Recognition of a phage tail completion protein by a helical minibinder

A strand tyrosine, with a leucine and a valine nearby, marks the binding site on the tail completion protein of an unclassified Caudoviricetes phage. Charged strand residues and an aspartate-rich loop complete the surface.

Target sequence: MVLMYDQEKYVETTKGIVKEFIQQTIPEAKIILGELPNADDNLNIDKPNIYIEYERDLPIDRRYGYRTGRGGHKKRHRITYSFQIITQGDTYGVMDRDRIVQKIVAAVNKDKTSQEFAQRGLYKLEGKFVSSYRVRENLFLARVEINFIIHFES

Starting minibinder: SDFIRIMLFNLNNFLNRQEEEEDEEGEEDDEETLQEILAASRQVNAQSFQRIYRIYKRLRASGRRVSRRIRRALRRYARALLAQLDAQQ

The binder's first helix runs from the target loop, Glu35 to Leu43, across the strands around target Tyr133. Its third helix meets the same loop and target Glu53 and Glu55. All structures and binding changes here are computed predictions, not measurements. Each trial alters the parent sequence, the best design so far, and substitutions always refer to the binder.

Trial 1. Phe9Asp/Gln50Leu is predicted to weaken the interaction. Asp9 still meets target Tyr133 and Leu141 but loses the ring's reach to target Ser131, Ser132 and Arg143, while Leu50 stays against target Asn38. A carboxylate beside nonpolar groups may be costly, although the two effects cannot be separated.

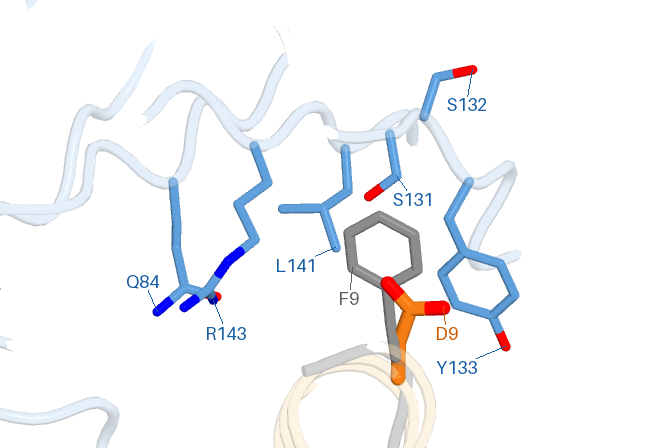
Phe9Asp near target Tyr133, Leu141 and Arg143, with the old side chain gray, the new one orange and target residues blue. Here and below, any dashes link polar atoms that lie close in one sampled model; the text follows the consensus of the predictions, so the two can differ.

Trial 2. The Asp2Asn/Arg60Glu variant's predicted affinity sinks far below that of the parent sequence. No reliable bound arrangement emerges. In the parent, Asp2 forms a salt bridge with target Arg136, and Arg60 with target Glu53 and Glu55. Neutralizing one charge and reversing the other plausibly undermines both anchors.

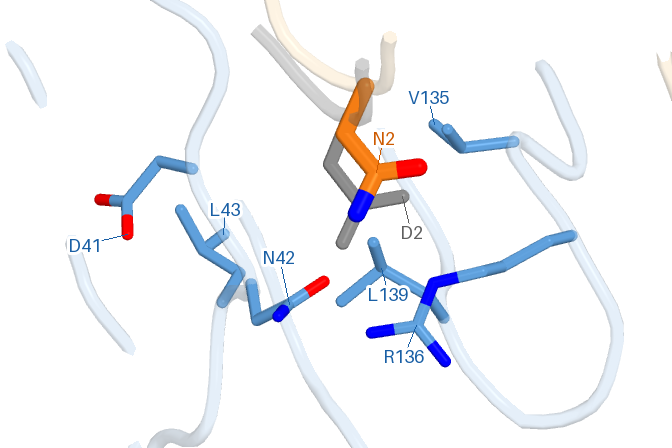
Asp2Asn beside target Asn42, Leu43 and Arg136.

Trial 3. Versus the parent sequence, Gln50Tyr is expected to bind worse. The tyrosine remains against target Asn38 and adds hydrogen bonds to the backbone of target Ala39 and Asp40. However, binder Phe3 and Ile4 lose contacts with that loop, suggesting that the ring is accommodated at the first helix's expense.

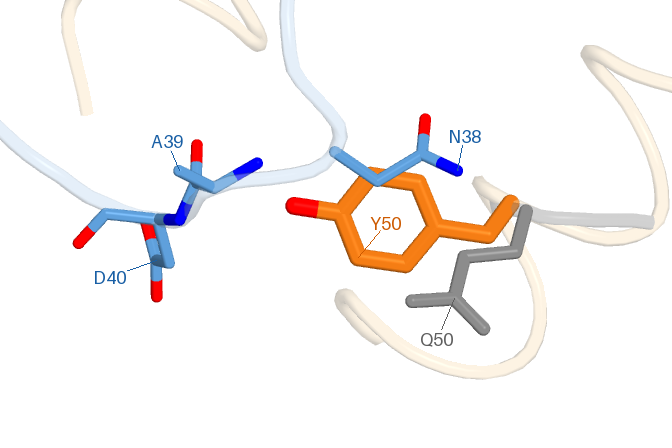
Gln50Tyr beside target Asn38, Ala39 and Asp40.

Trial 4. Ile4Arg/Met7Arg strengthens the modelled interaction and is carried forward. Arg4 turns simple packing against target Asp40 into a salt bridge. Arg7 lies along target Leu36, Pro37 and Asn38 as methionine does, and adds a hydrogen bond to the Leu36 backbone. Long cationic side chains appear to suit this acidic loop, though neither earns the credit alone.

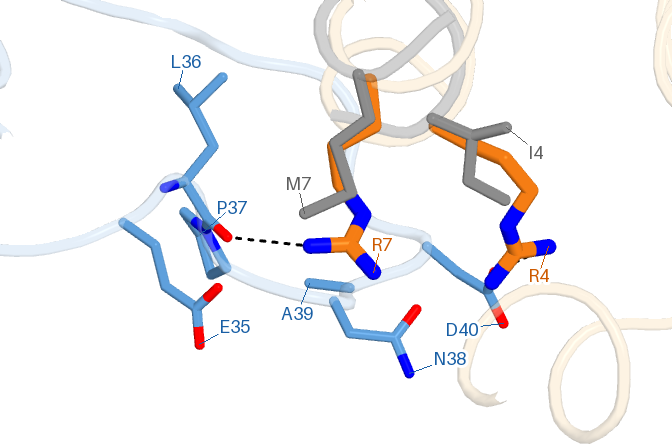
Ile4Arg/Met7Arg along the target loop from Glu35 to Asp40.

Trial 5. The Arg7Tyr variant's computed affinity falls below the parent's. Tyrosine preserves both the packing and the hydrogen bond to the target Leu36 backbone, so the contacts do not explain the decline. Loss of positive charge near the acidic loop is one possibility.

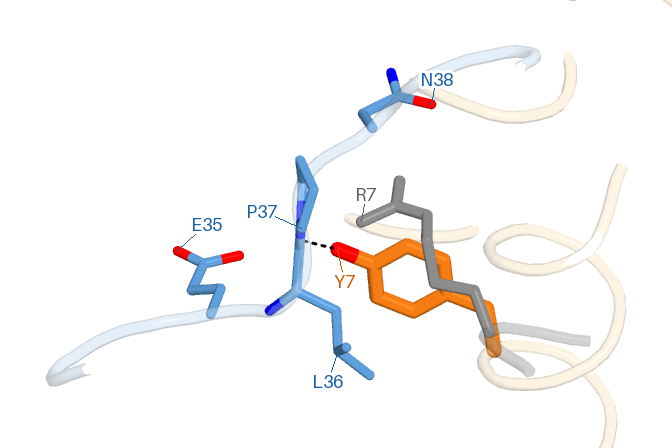
Arg7Tyr beside target Leu36, Pro37 and Asn38.

Trial 6. Compared with the parent sequence, Phe9Gln/Asn13Asp is predicted to bind about equally well, and is not retained. Gln9 keeps contact with target Tyr133 and Leu141 but leaves target Ser131. Position 13, previously a glancing contact, now hydrogen-bonds to target Ser131 and Tyr133, perhaps compensating for the missing ring.

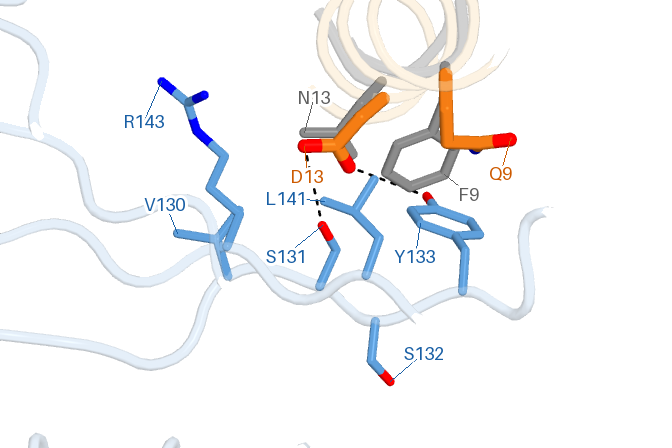
Phe9Gln/Asn13Asp near target Ser131, Tyr133 and Leu141.

Trial 7. Asn10His weakens the predicted interaction. Histidine keeps the hydrogen bond to target Gln84 and rests against it and target Arg143, but binder Arg5 leaves target Val135 and binder Arg7 loses its bond to the target Leu36 backbone. The rigid ring may disturb the seating of the helix.

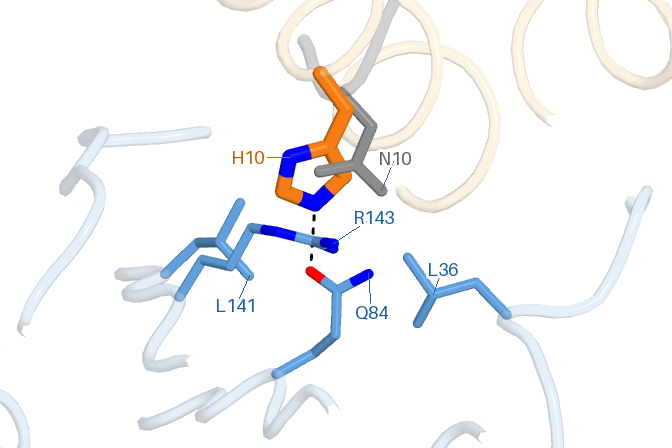
Asn10His near target Gln84 and Arg143.

Trial 8. The Phe9Tyr/Glu28Ile variant's predicted affinity rises above the parent's, and both substitutions are kept. Tyr9 retains ring packing with target Tyr133 and Leu141 while adding hydrogen bonds to target Ser131 and the Ser132 backbone. Binder loop position 28 has no lasting target contact before or after, so the new hydroxyl is the likelier, though unproven, cause.

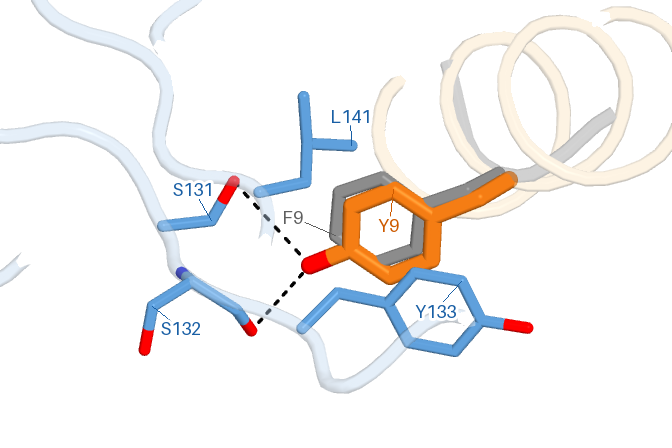
Phe9Tyr among target Ser131, Ser132, Tyr133 and Leu141.

Trial 9. Versus the parent sequence, Arg7Phe/Tyr9Asn is modelled to bind far worse. Phe7 disengages from the target loop, and binder Arg4 loses its salt bridge to target Asp40. Asn9 still touches target Tyr133 and Leu141 but no longer bonds to the serines, so the helix gives up polar attachments on both loop and strand.

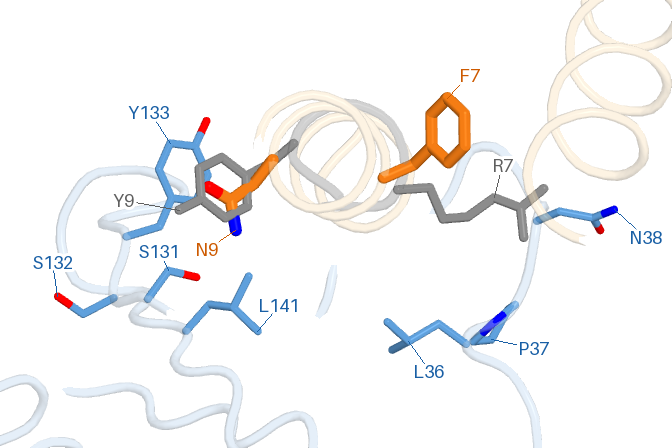
Arg7Phe/Tyr9Asn with target Leu36, Asn38, Ser131 and Tyr133.

Trial 10. Lys57Pro/Ser62Ala greatly weakens the computed interaction. Proline removes the lysine's salt bridges to target Glu35 and Glu53 and, lacking an amide hydrogen, may distort the third helix. Ala62 gives up only a faint contact with target Leu58 and probably matters less.

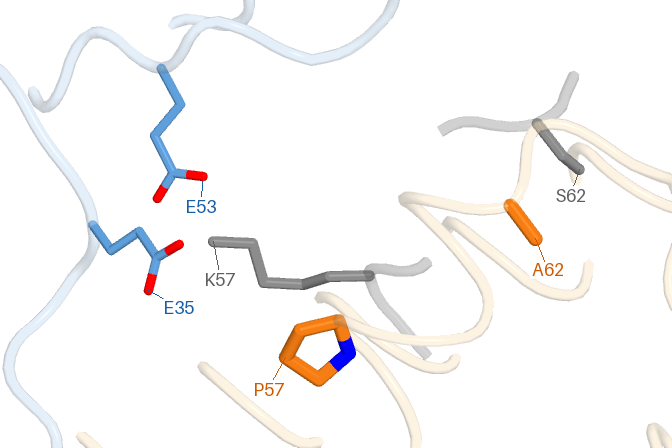
Lys57Pro/Ser62Ala with target Glu35 and Glu53.

Trial 11. The Glu21Asp/Ala61Arg variant's expected affinity stays about level, and the parent sequence stands. Position 21 has no persistent target contact with either acid. Arg61, despite its length, only grazes the target strand around Glu55 and Arg56, much as alanine does, and forms no salt bridge.

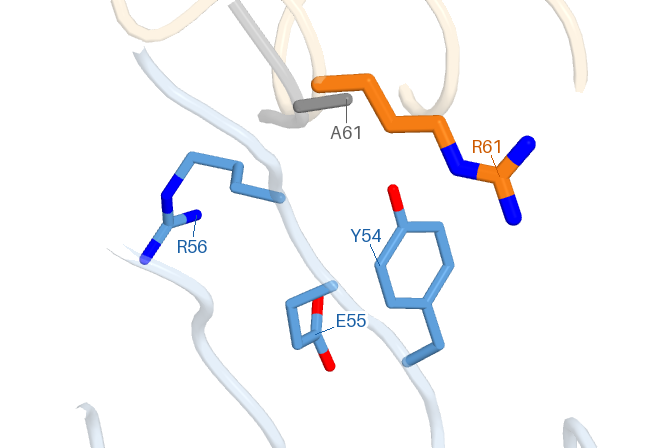
Ala61Arg near target Tyr54, Glu55 and Arg56.

Trial 12. Against the parent sequence, Arg79Asp is predicted to bind better and is carried forward. Neither residue at this fourth-helix position engages the target. Binder Lys57 settles against target Glu35 and loses its bridge to target Glu53, which hardly explains the gain. An indirect effect on the binder's fold or charge distribution is possible.

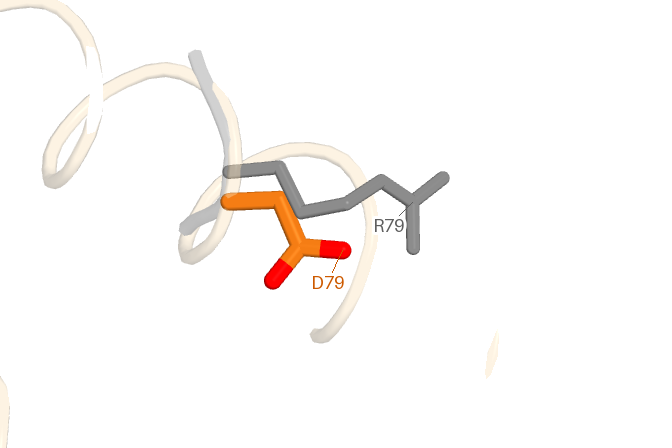
Arg79Asp, with no target residue near enough to show.

Trial 13. Asp2Tyr/Arg60Ile sharply weakens the predicted interaction. Tyr2 keeps the aspartate's packing, but trades the salt bridge with target Arg136 for a hydrogen bond and loses the bonds to target Asp41, Asn42 and Leu43. Ile60 cannot pair with target Glu53 and Glu55. Bulk seems a poor replacement for charge at one or both positions.

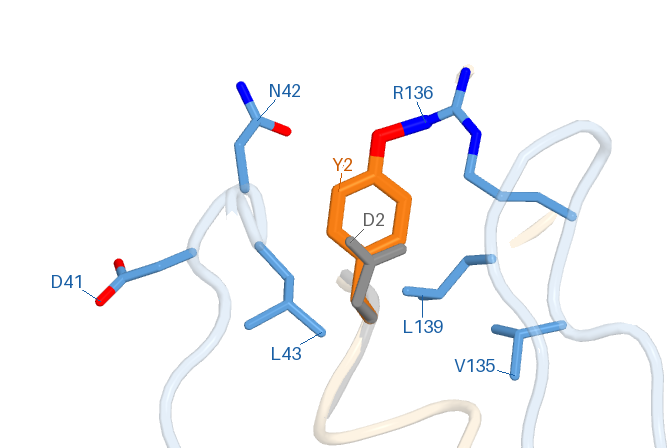
Asp2Tyr near target Asn42, Leu43, Arg136 and Leu139.

Trial 14. The Arg5Tyr variant's modelled affinity drops below the parent's. Arginine rests against target Val135, whereas tyrosine only brushes it and target Tyr133. A flexible chain may follow this surface more closely than a rigid ring can.

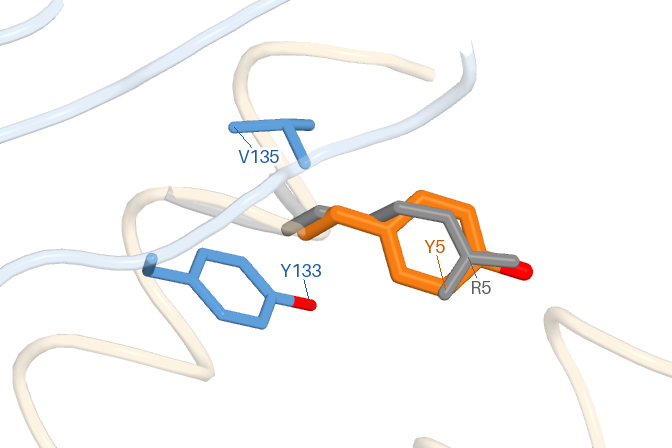
Arg5Tyr beside target Tyr133 and Val135.

Trial 15. Versus the parent sequence, Ala61Ser/Gly63Asp is expected to bind far worse. Both formerly marginal positions gain contacts: Ser61 bonds to the target Glu55 backbone, and Asp63 pairs with target Arg56. Small losses at binder Asp2 and Lys57 do not readily explain so large a decline. Replacing glycine may strain the turn after the third helix.

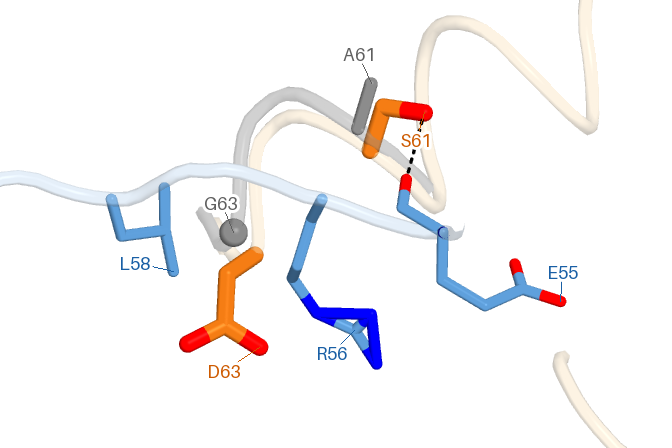
Ala61Ser/Gly63Asp beside target Glu55, Arg56 and Leu58.

Trial 16. Asn10Met/Ala61Leu leaves the predicted interaction essentially unchanged and is not kept. Met10 exchanges the hydrogen bond to target Gln84 for packing against it and target Arg143. Leu61 gains packing with target Tyr54 and Arg56 and a backbone bond to target Asp57. Binder Arg5 and Arg60 each give up contact, so gains and losses may cancel.

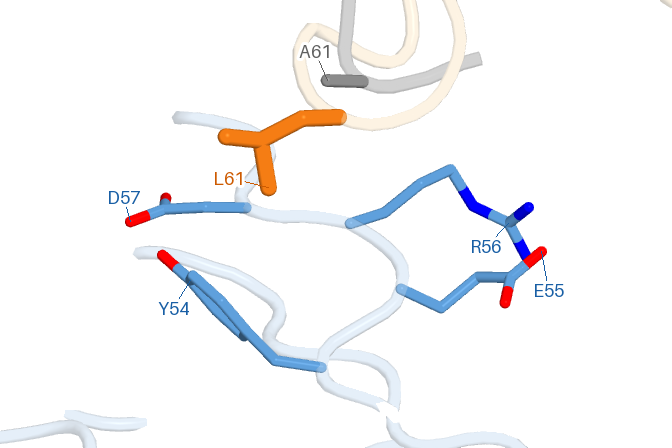
Ala61Leu near target Tyr54, Arg56 and Asp57.

Trial 17. The Arg4Leu/Arg5Gln variant's computed affinity falls far below the parent's. Leu4 forfeits the salt bridge to target Asp40, and Gln5 scarcely reaches target Val135. Binder Arg7 and Gln50 also lose loop contacts. The result fits a preference for positive charge here, without isolating either arginine.

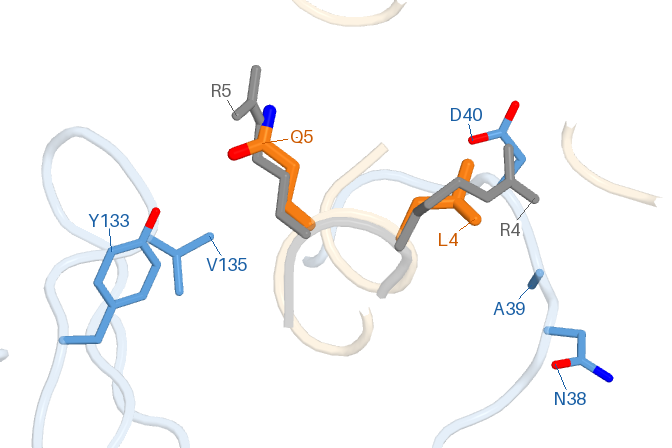
Arg4Leu/Arg5Gln with target Ala39, Asp40 and Val135.

Trial 18. Compared with the parent sequence, Ser1Tyr/Ile6Tyr is predicted to bind far worse. Tyr1 reaches target Leu43, Arg136 and Leu139, while Tyr6 leaves target Val135 and bonds to target Gln84. The binder shifts, and its Asp2 loses backbone bonds to target Asp41 and Asn42. The larger rings probably win their contacts by displacing the helix.

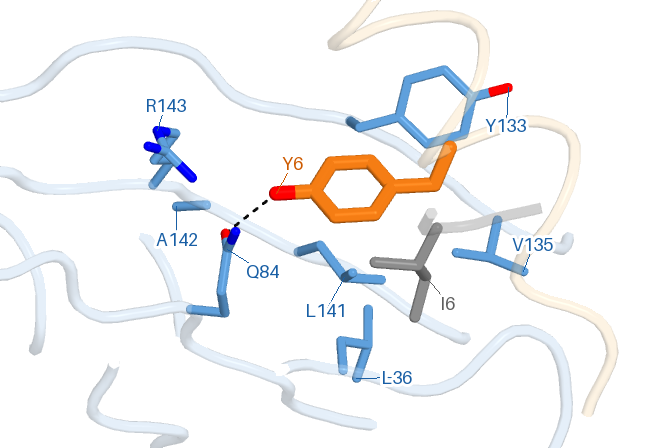
Ile6Tyr among target Leu36, Gln84, Tyr133 and Leu141.

The best design is that of trial 12, which carries Ile4Arg/Met7Arg/Phe9Tyr/Glu28Ile/Arg79Asp. It is predicted to bind far better than the starting design, through a confidently modelled interface.

Final sequence: SDFRRIRLYNLNNFLNRQEEEEDEEGEIDDEETLQEILAASRQVNAQSFQRIYRIYKRLRASGRRVSRRIRRALRRYADALLAQLDAQQ

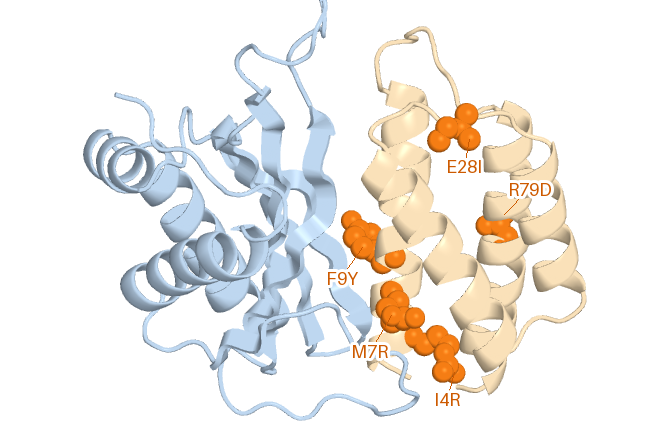
The final complex, with the target pale blue, the binder pale orange and side chains that differ from the start as orange spheres.

The predictions favor a first helix that sets nonpolar Phe3 and Ile6 against the patch around target Leu36 and matches the charges nearby: aspartate at position 2 for target Arg136, and arginines at 4 and 7 for the acidic loop. They also favor flexible Arg5 against target Val135 and a tyrosine at 9 that combines packing with a bond to target Ser131. Asparagine suits position 10, where methionine may also be tolerated. On the third helix, cationic Lys57 and Arg60 complement the target glutamates, and away from the interface aspartate is preferred to arginine at 79.

The same predictions disfavor tyrosine at 5, 7 or 50 and histidine at 10. Paired substitutions further caution against removing salt bridges, enlarging positions 1 and 6, placing proline in the third helix or replacing Gly63. Added contacts appear useful mainly when they leave the existing anchors in place.